The target is a DUF1902 domain-containing protein from Pedobacter, possibly just one domain of it. The site is mostly beta strand, with acidic loops and a methionine on a helix. The binder is a 122-residue nanobody with three binding loops, CDR1 to CDR3.

Target sequence: MKLSDYPSNKTVFSTIYVTRKNAPLTYVSIDEDGDIQALSDDEAEMEEAVIITVEQLLSIDPSLKTIDDIHNGASYDKDPESDIWVKS

Starting binder: QVQLQESGGGLVQPGGSLRLSCSASGSDYKIVFAGWYRQALGKQRELVANIWRIPRTRYIDSVKGRFTISRDNAKNMVYLQMNSLKPEDTAVYFCNALLVSRGVLTELYNYWGQGTQVTVSS

This is the structural model for those sequences.
């Protein structure tokens, strides 16, 4: 399964570092409920968390389209220099 | 409407252990991001550790290797295991969490617990 297989308005939990401050995305996870978290290496405070959509996430980092084994409980780390996603 | 409930504080000797627990009341919400903060007498509240819904964690340097934050998503619980406790760990410990409605995942709600006292003394 790919992230693009979700509804475009699927909820993603992220931070202002990713969405407003252009920090490289380094971590994506799907929990057992199917909820998606997309984070940079920045140490976020509670008030810095935001909700976005899968469509917005794929616009922020198109390299996520290379992940093809998405499932509940999966997580992935990215080397920001190579743009390669590795299952964690 | 929603309350965070802390438990597990108390009086321990140096080198001892305590396990703090934090639960979110209300079956309509789940914890997305949570943390433990502490406030010693006369000091500002400081972060101790935090955890995202999947086990991505952060610790302040003074507790690394001694404290472990964890969570049980099925029970909507967050824990802080505190080992090798020192007198300087004496503080009121607060749970803080971002919650989202299980039915509508469009808003994050930030709640604080009331605090639980941890006292480390010989």
């Amino acid at each position: 399964m790919k992230l693009s297989d979700y509804p475009s308005n699927k909820t993603v939990f992220s931070t202002i570092y990713v969405t407003r401050k252009n920090a490289p995305l380094t971590y994506v996870s799907i929990d057992e409920d199917g909820d998606i978290q997309a984070l940079s290496d920045d140490e976020a405070e509670m008030e810095e968390a935001v909700i976005i959509t899968v469509e917005q996430l794929l616009s922020i980092d198109p390299s996520l389209k290379t992940i093809d084994d998405i499932h509940n409980g999966a997580s992935y780390d990215k080397d920001p220099e190579s743009d390669i996603w590795v299952k964690s | 409407q929603v309350q965070l409930q802390e438990s597990g504080g108390g009086l321990v000797q140096p080198g001892g252990s305590l396990r703090l627990s934090c639960s979110a009341s209300g079956s309509d919400y789940k914890i997305v991001f949570a943390g433990w903060y502490r406030q010693a007498l006369g000091k500002q509240r400081e972060l101790v550790a935090n955890i995202w819904r999947i086990p991505r964690t952060r610790y302040i340097d003074s507790v690394k290797g001694r404290f472990t934050i964890s969570r049980d998503n099925a029970k909507n619980m967050v824990y802080l295991q505190m080992n090798s406790l020192k007198p300087e760990d004496t503080a009121v410990y607060f749970c803080n969490a971002l919650l989202v409605s299980r039915g509508v995942l469009t808003e994050l709600y930030n709640y604080w617990g009331q605090g639980t006292q941890v006292t480390v003394s010989s």

Numbering runs sequentially along each chain and follows no antibody scheme. All structures and outcomes here are computed, and none has been confirmed by experiment. Each candidate is compared with the parent sequence, the best design up to that point.

Does V32G/I54L outperform the parent sequence at binding?

Prediction: No, it underperforms. In CDR1, Val32 rests against the target's Phe13, a contact that glycine, with no side chain, loses. In CDR2, Ile54 lies against the target's Ser29 and Asp31, whereas leucine only grazes its Tyr27. Either loss could be responsible.

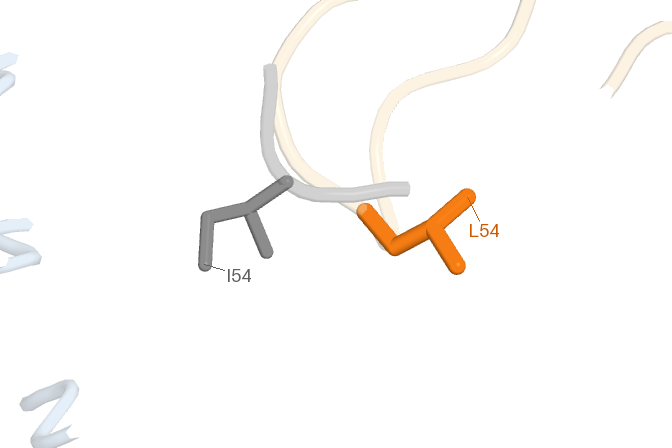
I54L, with the old binder laid onto the new pose and no target residue near enough to draw; close-ups show old side chains gray, new ones orange and target residues blue. Dashes in these pictures mark polar contacts in a single prediction; the description keeps to bonds found in a majority of the models.

Does T106I reduce binding to the target?

Prediction: Yes, it reduces it. Thr106 in CDR3 only brushes the target's Ile51, and isoleucine adds just a glancing contact with its Thr11. Elsewhere the binder's Arg56 loses a backbone hydrogen bond while its Lys30 gains a salt bridge, so the contacts offer no clear explanation.

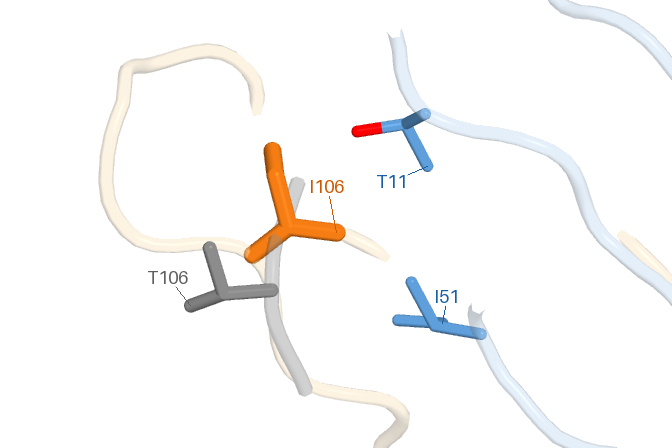
T106I beside the target's Thr11 and Ile51.

Does F33I/R53Y/G103A make this binder stickier?

Prediction: No, less sticky. Arg53 in CDR2 forms salt bridges with the target's Asp31 and Asp33 and a backbone hydrogen bond to its Gln37. Tyrosine gives these up and leans on Asp31 and Gln37 instead. Ile33 in CDR1 keeps phenylalanine's contact with the target's Met46, and CDR3 position 103 makes no steady contact either way. No single substitution can be blamed.

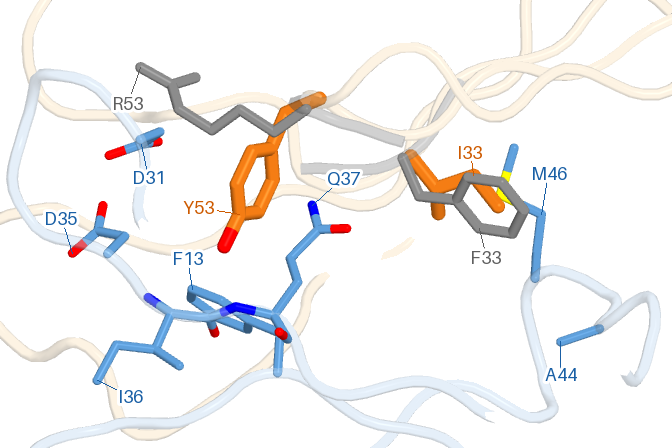
R53Y and F33I with the target's Phe13, Asp31, Gln37 and Met46.

Would I54N/R56Y/L105F bind better or worse than the parent sequence?

Prediction: Worse. In CDR2, Asn54 loses isoleucine's contacts, and Tyr56 merely rests on the target's Asp41, where arginine made a salt bridge. In CDR3, Phe105 keeps leucine's hold on the target's Thr11 and also reaches its Val12 and Phe13. The pose shifts, however, and the binder's Arg53 loses both salt bridges. The CDR2 losses may outweigh the added packing.

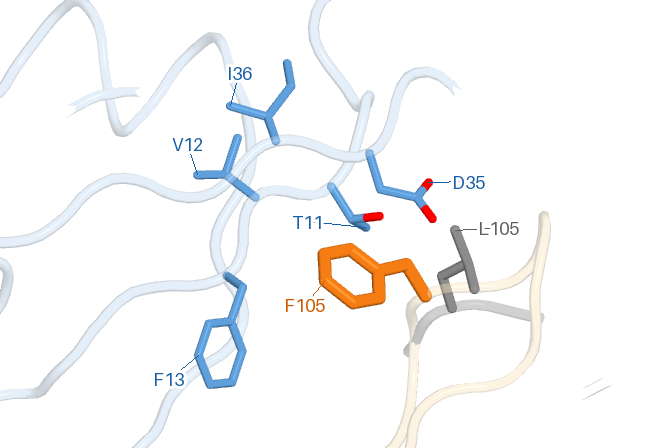
L105F near the target's Thr11, Val12 and Phe13.

How does F33S/L105R rate as a modification to binding?

Prediction: Very harmful, most likely. Ser33 in CDR1 scarcely reaches the target's Met46, and Arg105 in CDR3 loses both the packing and the backbone hydrogen bond at the target's Thr11. Two nonpolar side chains become polar at once, plausibly weakening two separate footholds.

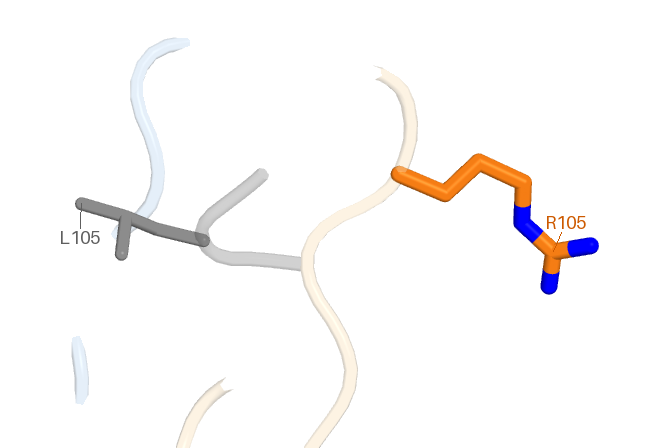
L105R, with the old binder laid onto the new pose and no target residue near enough to draw.

What happens to binding if we go with L105P?

Prediction: It improves. Proline at this CDR3 position preserves leucine's packing and backbone hydrogen bond at the target's Thr11, and the binder's Phe33 gains contact with the target's Ala44. With so little changed, one inference is that proline's ring steadies the loop in a useful shape. L105P joins the parent sequence.

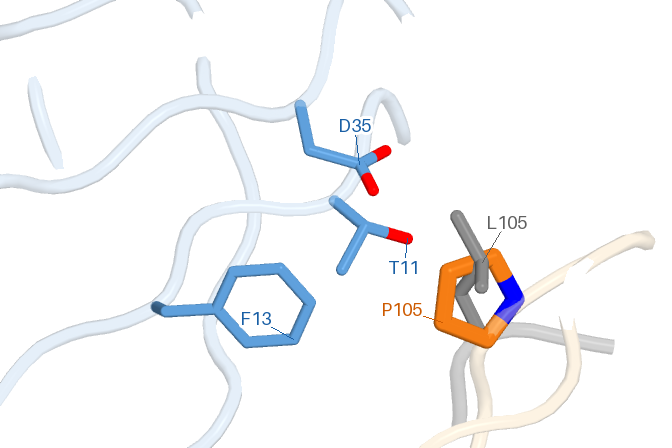
L105P with the target's Thr11, Phe13 and Asp35.

Does L98I/L108W outperform the parent sequence?

Prediction: No, it underperforms by a wide margin. In CDR3, Leu108 nestles among the target's Phe13, Ala49, Val50 and Ile51, while tryptophan retains only Ile51, perhaps because it is too large to settle there. Ile98, in the same loop, still meets the target's Met46, though its different branching could also matter.

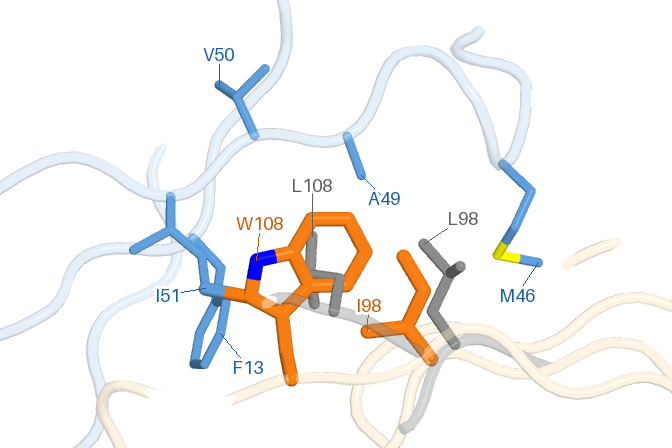
L108W and L98I with the target's Phe13, Met46, Ala49, Val50 and Ile51.

Does L98P/V100L/L108N reduce binding?

Prediction: Yes, it reduces it sharply. The model cannot place this candidate reliably, so its contacts are unknown. In the parent sequence, these three CDR3 residues cover the target's Met46, Phe13 and nearby hydrophobic residues. Proline may distort the backbone, and asparagine is a polar stand-in for leucine, but both explanations are conjecture.

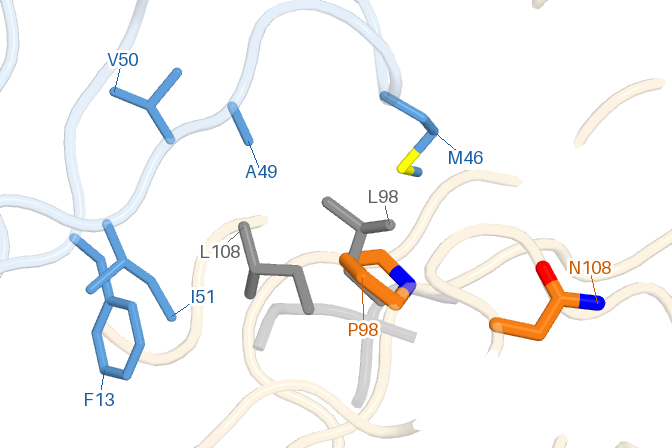
L108N and L98P, laid onto the earlier design's pose, near the target's Phe13, Met46 and Ile51.

Does R53F/V104N make this binder stickier?

Prediction: Yes, stickier. In CDR2, Phe53 trades arginine's salt bridges for packing across the target's Phe13, Asp31, Asp35 and Gln37. In CDR3, where Val104 had no steady partner, asparagine hydrogen bonds to the target's Asn9 and Thr11 and rests on its Lys10. Either substitution could drive the gain, but the Arg53 salt bridges appear replaceable. Both are carried forward.

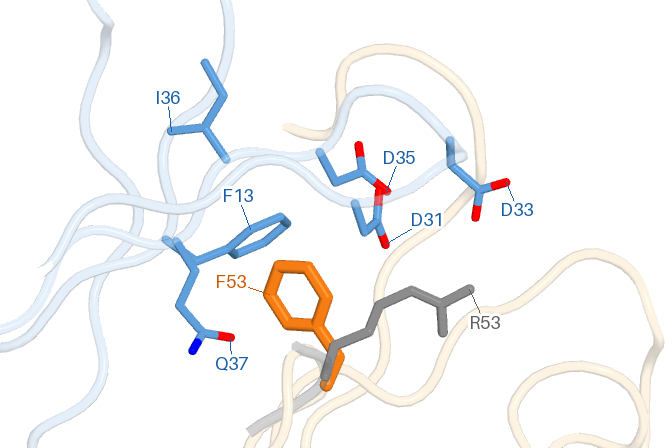
R53F among the target's Phe13, Asp31, Asp35 and Gln37.

Would D28V/F33L/S101T bind better or worse than the parent sequence?

Prediction: Better. Leu33 in CDR1 keeps phenylalanine's contact with the target's Met46 but drops Ala44. Positions 28 in CDR1 and 101 in CDR3 have no steady partner before or after. The binder's Tyr29 and Lys30 now lie against the target's Asp35, with Tyr29 adding a hydrogen bond, while the binder's Asn104 loses most of its contacts. A subtle reseating of CDR1 may explain the gain. All three substitutions enter the parent sequence.

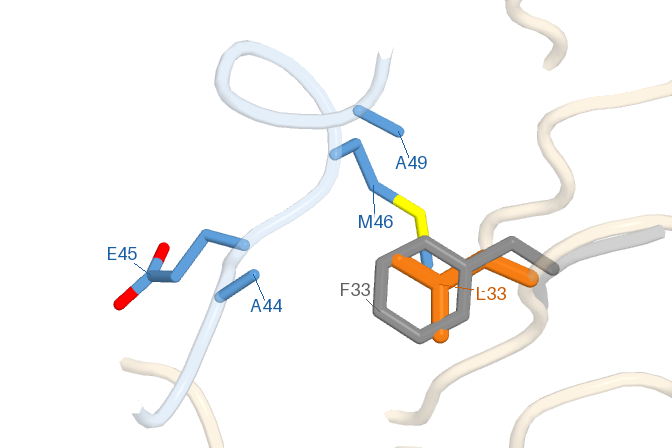
F33L beside the target's Ala44, Glu45, Met46 and Ala49.

How does K30Y/L98A rate as a modification to binding?

Prediction: Very harmful, most likely. Lys30 in CDR1 forms salt bridges with the target's Asp31, Asp33 and Asp35. Tyrosine hydrogen bonds to two of them and reaches the target's Phe13, but cannot offset their charge, and the binder's Tyr29 lets go of Asp35. Ala98 in CDR3 still touches the target's Met46, with less surface than leucine offers. Both substitutions may contribute.

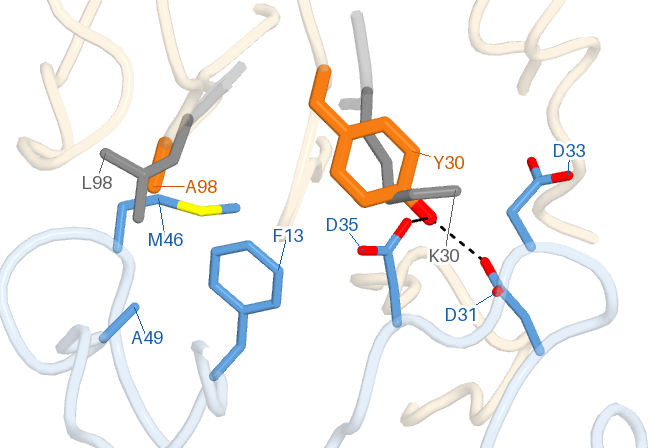
K30Y and L98A with the target's Asp31, Asp33, Asp35 and Met46.

What happens to binding if we go with A34T/G35R/N110V?

Prediction: It gets much weaker. In CDR1, Arg35 replaces a glycine that hardly met the target, gaining a salt bridge to the target's Glu45, a hydrogen bond to its Ala44 backbone and contact with its Met46. Yet the binder's Tyr37 and Asn50 lose their own hydrogen bonds to Glu45 and Ala44, suggesting that arginine crowds them out. Thr34 in CDR1 and Val110 in CDR3 only skim Met46.

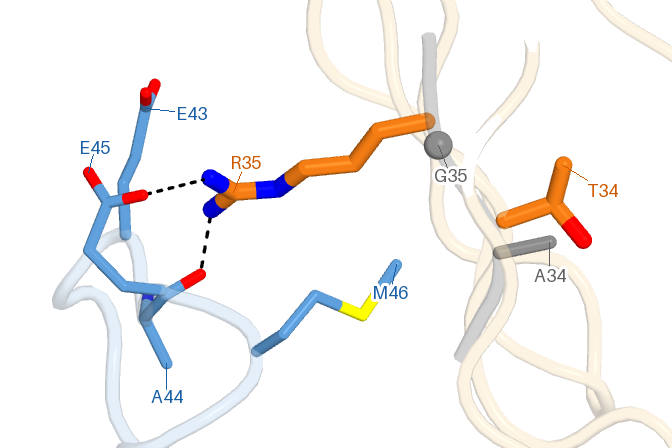
G35R and A34T near the target's Glu43, Ala44, Glu45 and Met46.

Does N50G/W52L/F53W outperform the parent sequence?

Prediction: No, it falls far short. All three substitutions lie in CDR2. Gly50 loses the hydrogen bond to the target's Ala44, and Leu52 abandons tryptophan's seat on the target's Thr15, Gln37 and Leu39. Trp53 moves into part of that space, leaving all of phenylalanine's partners behind. The loop seems to be rearranged rather than repaired.

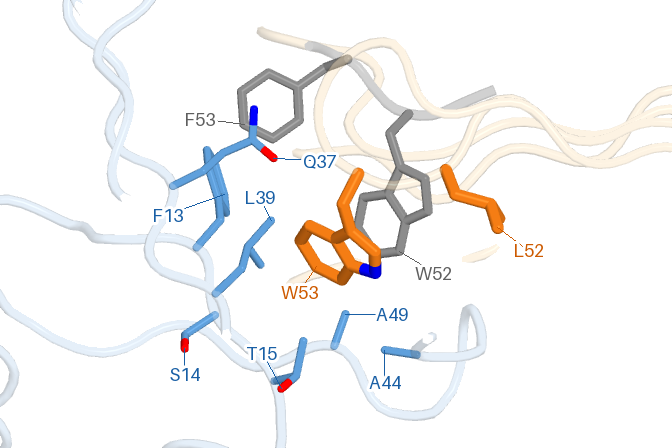
F53W and W52L, with the old binder laid onto the new pose, near the target's Thr15, Gln37, Leu39 and Ala44.

Does R56I reduce binding?

Prediction: No, binding holds. In this parent sequence, Arg56 in CDR2 rests on the target's Tyr27 and Leu39 and no longer has its salt bridge. Isoleucine keeps the Tyr27 contact, so the charge appears dispensable here. With no clear gain, arginine stays.

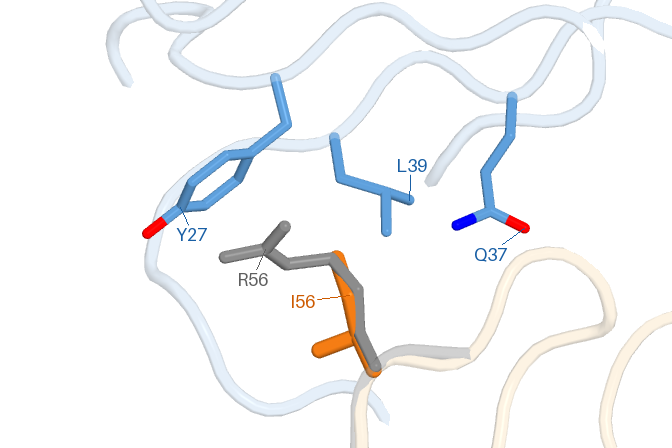
R56I with the target's Tyr27, Gln37 and Leu39.

Does F53W alone make this binder stickier?

Prediction: No, far less sticky. Tryptophan at this CDR2 position keeps all of phenylalanine's partners, reaches the target's Ile36 and hydrogen bonds to its Asp31. Those contacts do not explain the drop. The larger ring may fit only under strain, a reminder that extra contacts need not mean a better interface.

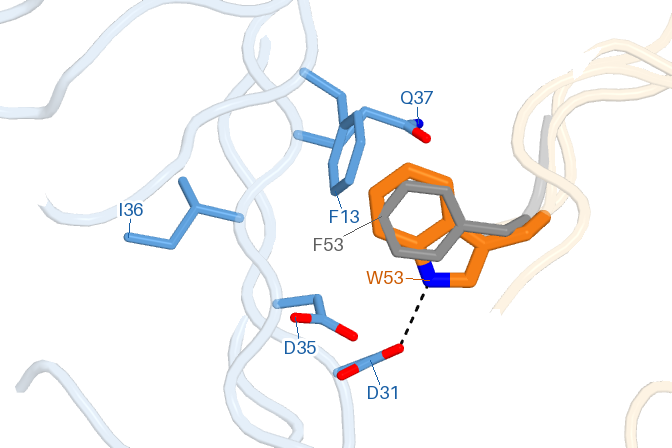
F53W among the target's Phe13, Asp31, Asp35, Ile36 and Gln37.

Would L33N bind better or worse than the parent sequence?

Prediction: Much worse. Asn33 in CDR1 still touches the target's Met46, but sets a polar amide against a nonpolar side chain. The binder's Tyr37 and Asn50 also lose their hydrogen bonds to the target's Glu45 and Ala44. This single substitution suggests that position 33 needs hydrophobic character as well as reach.

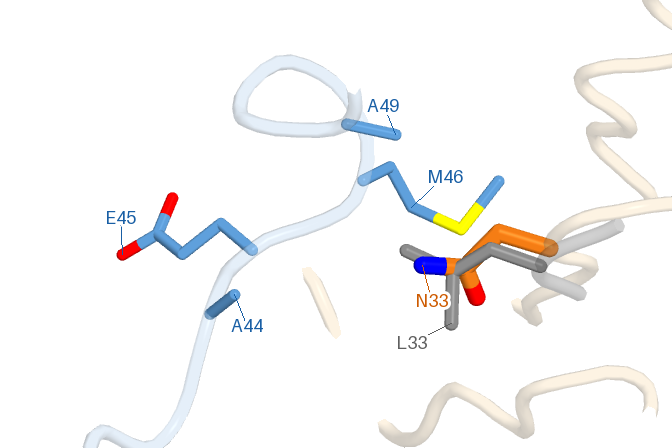
L33N beside the target's Ala44, Glu45, Met46 and Ala49.

The best design overall carries D28V/F33L/R53F/S101T/V104N/L105P. It is predicted to bind far better than the starting nanobody, with a confidently modelled interface.

Final binder: QVQLQESGGGLVQPGGSLRLSCSASGSVYKIVLAGWYRQALGKQRELVANIWFIPRTRYIDSVKGRFTISRDNAKNMVYLQMNSLKPEDTAVYFCNALLVTRGNPTELYNYWGQGTQVTVSS

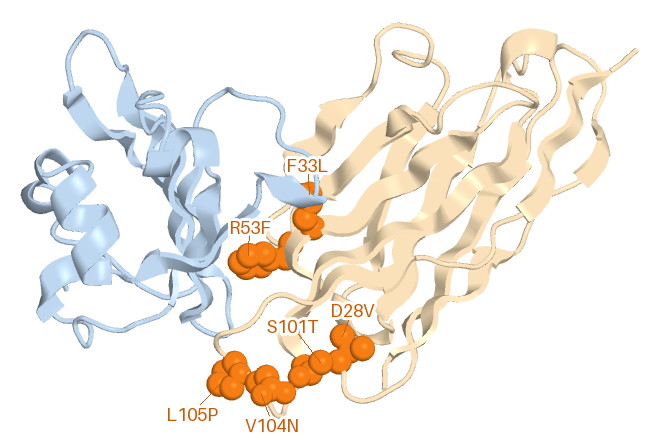
The final complex, with the target pale blue, the binder pale orange and side chains that differ from the start as orange spheres.

What, then, does this target want from a binder? The predictions favor moderately sized hydrophobic side chains over its Met46 and Phe13. The binder's Leu33 and Leu98, alongside Asn96, cover Met46. Its Val32, Phe53, Val100 and Leu108 gather around Phe13, with Leu108 extending to the target's Val50 and Ile51. The binder's Trp52 and Ile54 cover the strands around the target's Gln37. Proline is favored at binder position 105, possibly for loop shape, since it is not among the final design's main contacts, and position 56 accepts arginine or isoleucine.

Among polar contacts, the predictions favor a positive Lys30 facing the target's three aspartates, Tyr29 bonded to the target's Asp35, and Tyr37 in the framework and Asn50 bonded to the target's Glu45 and Ala44. Single substitutions argue against asparagine at binder position 33, tryptophan at 53 and isoleucine at 106. Less directly, combined substitutions warn against bulk at 35 or 108, shrinking 32, 52 or 98, and removing the charge at 30.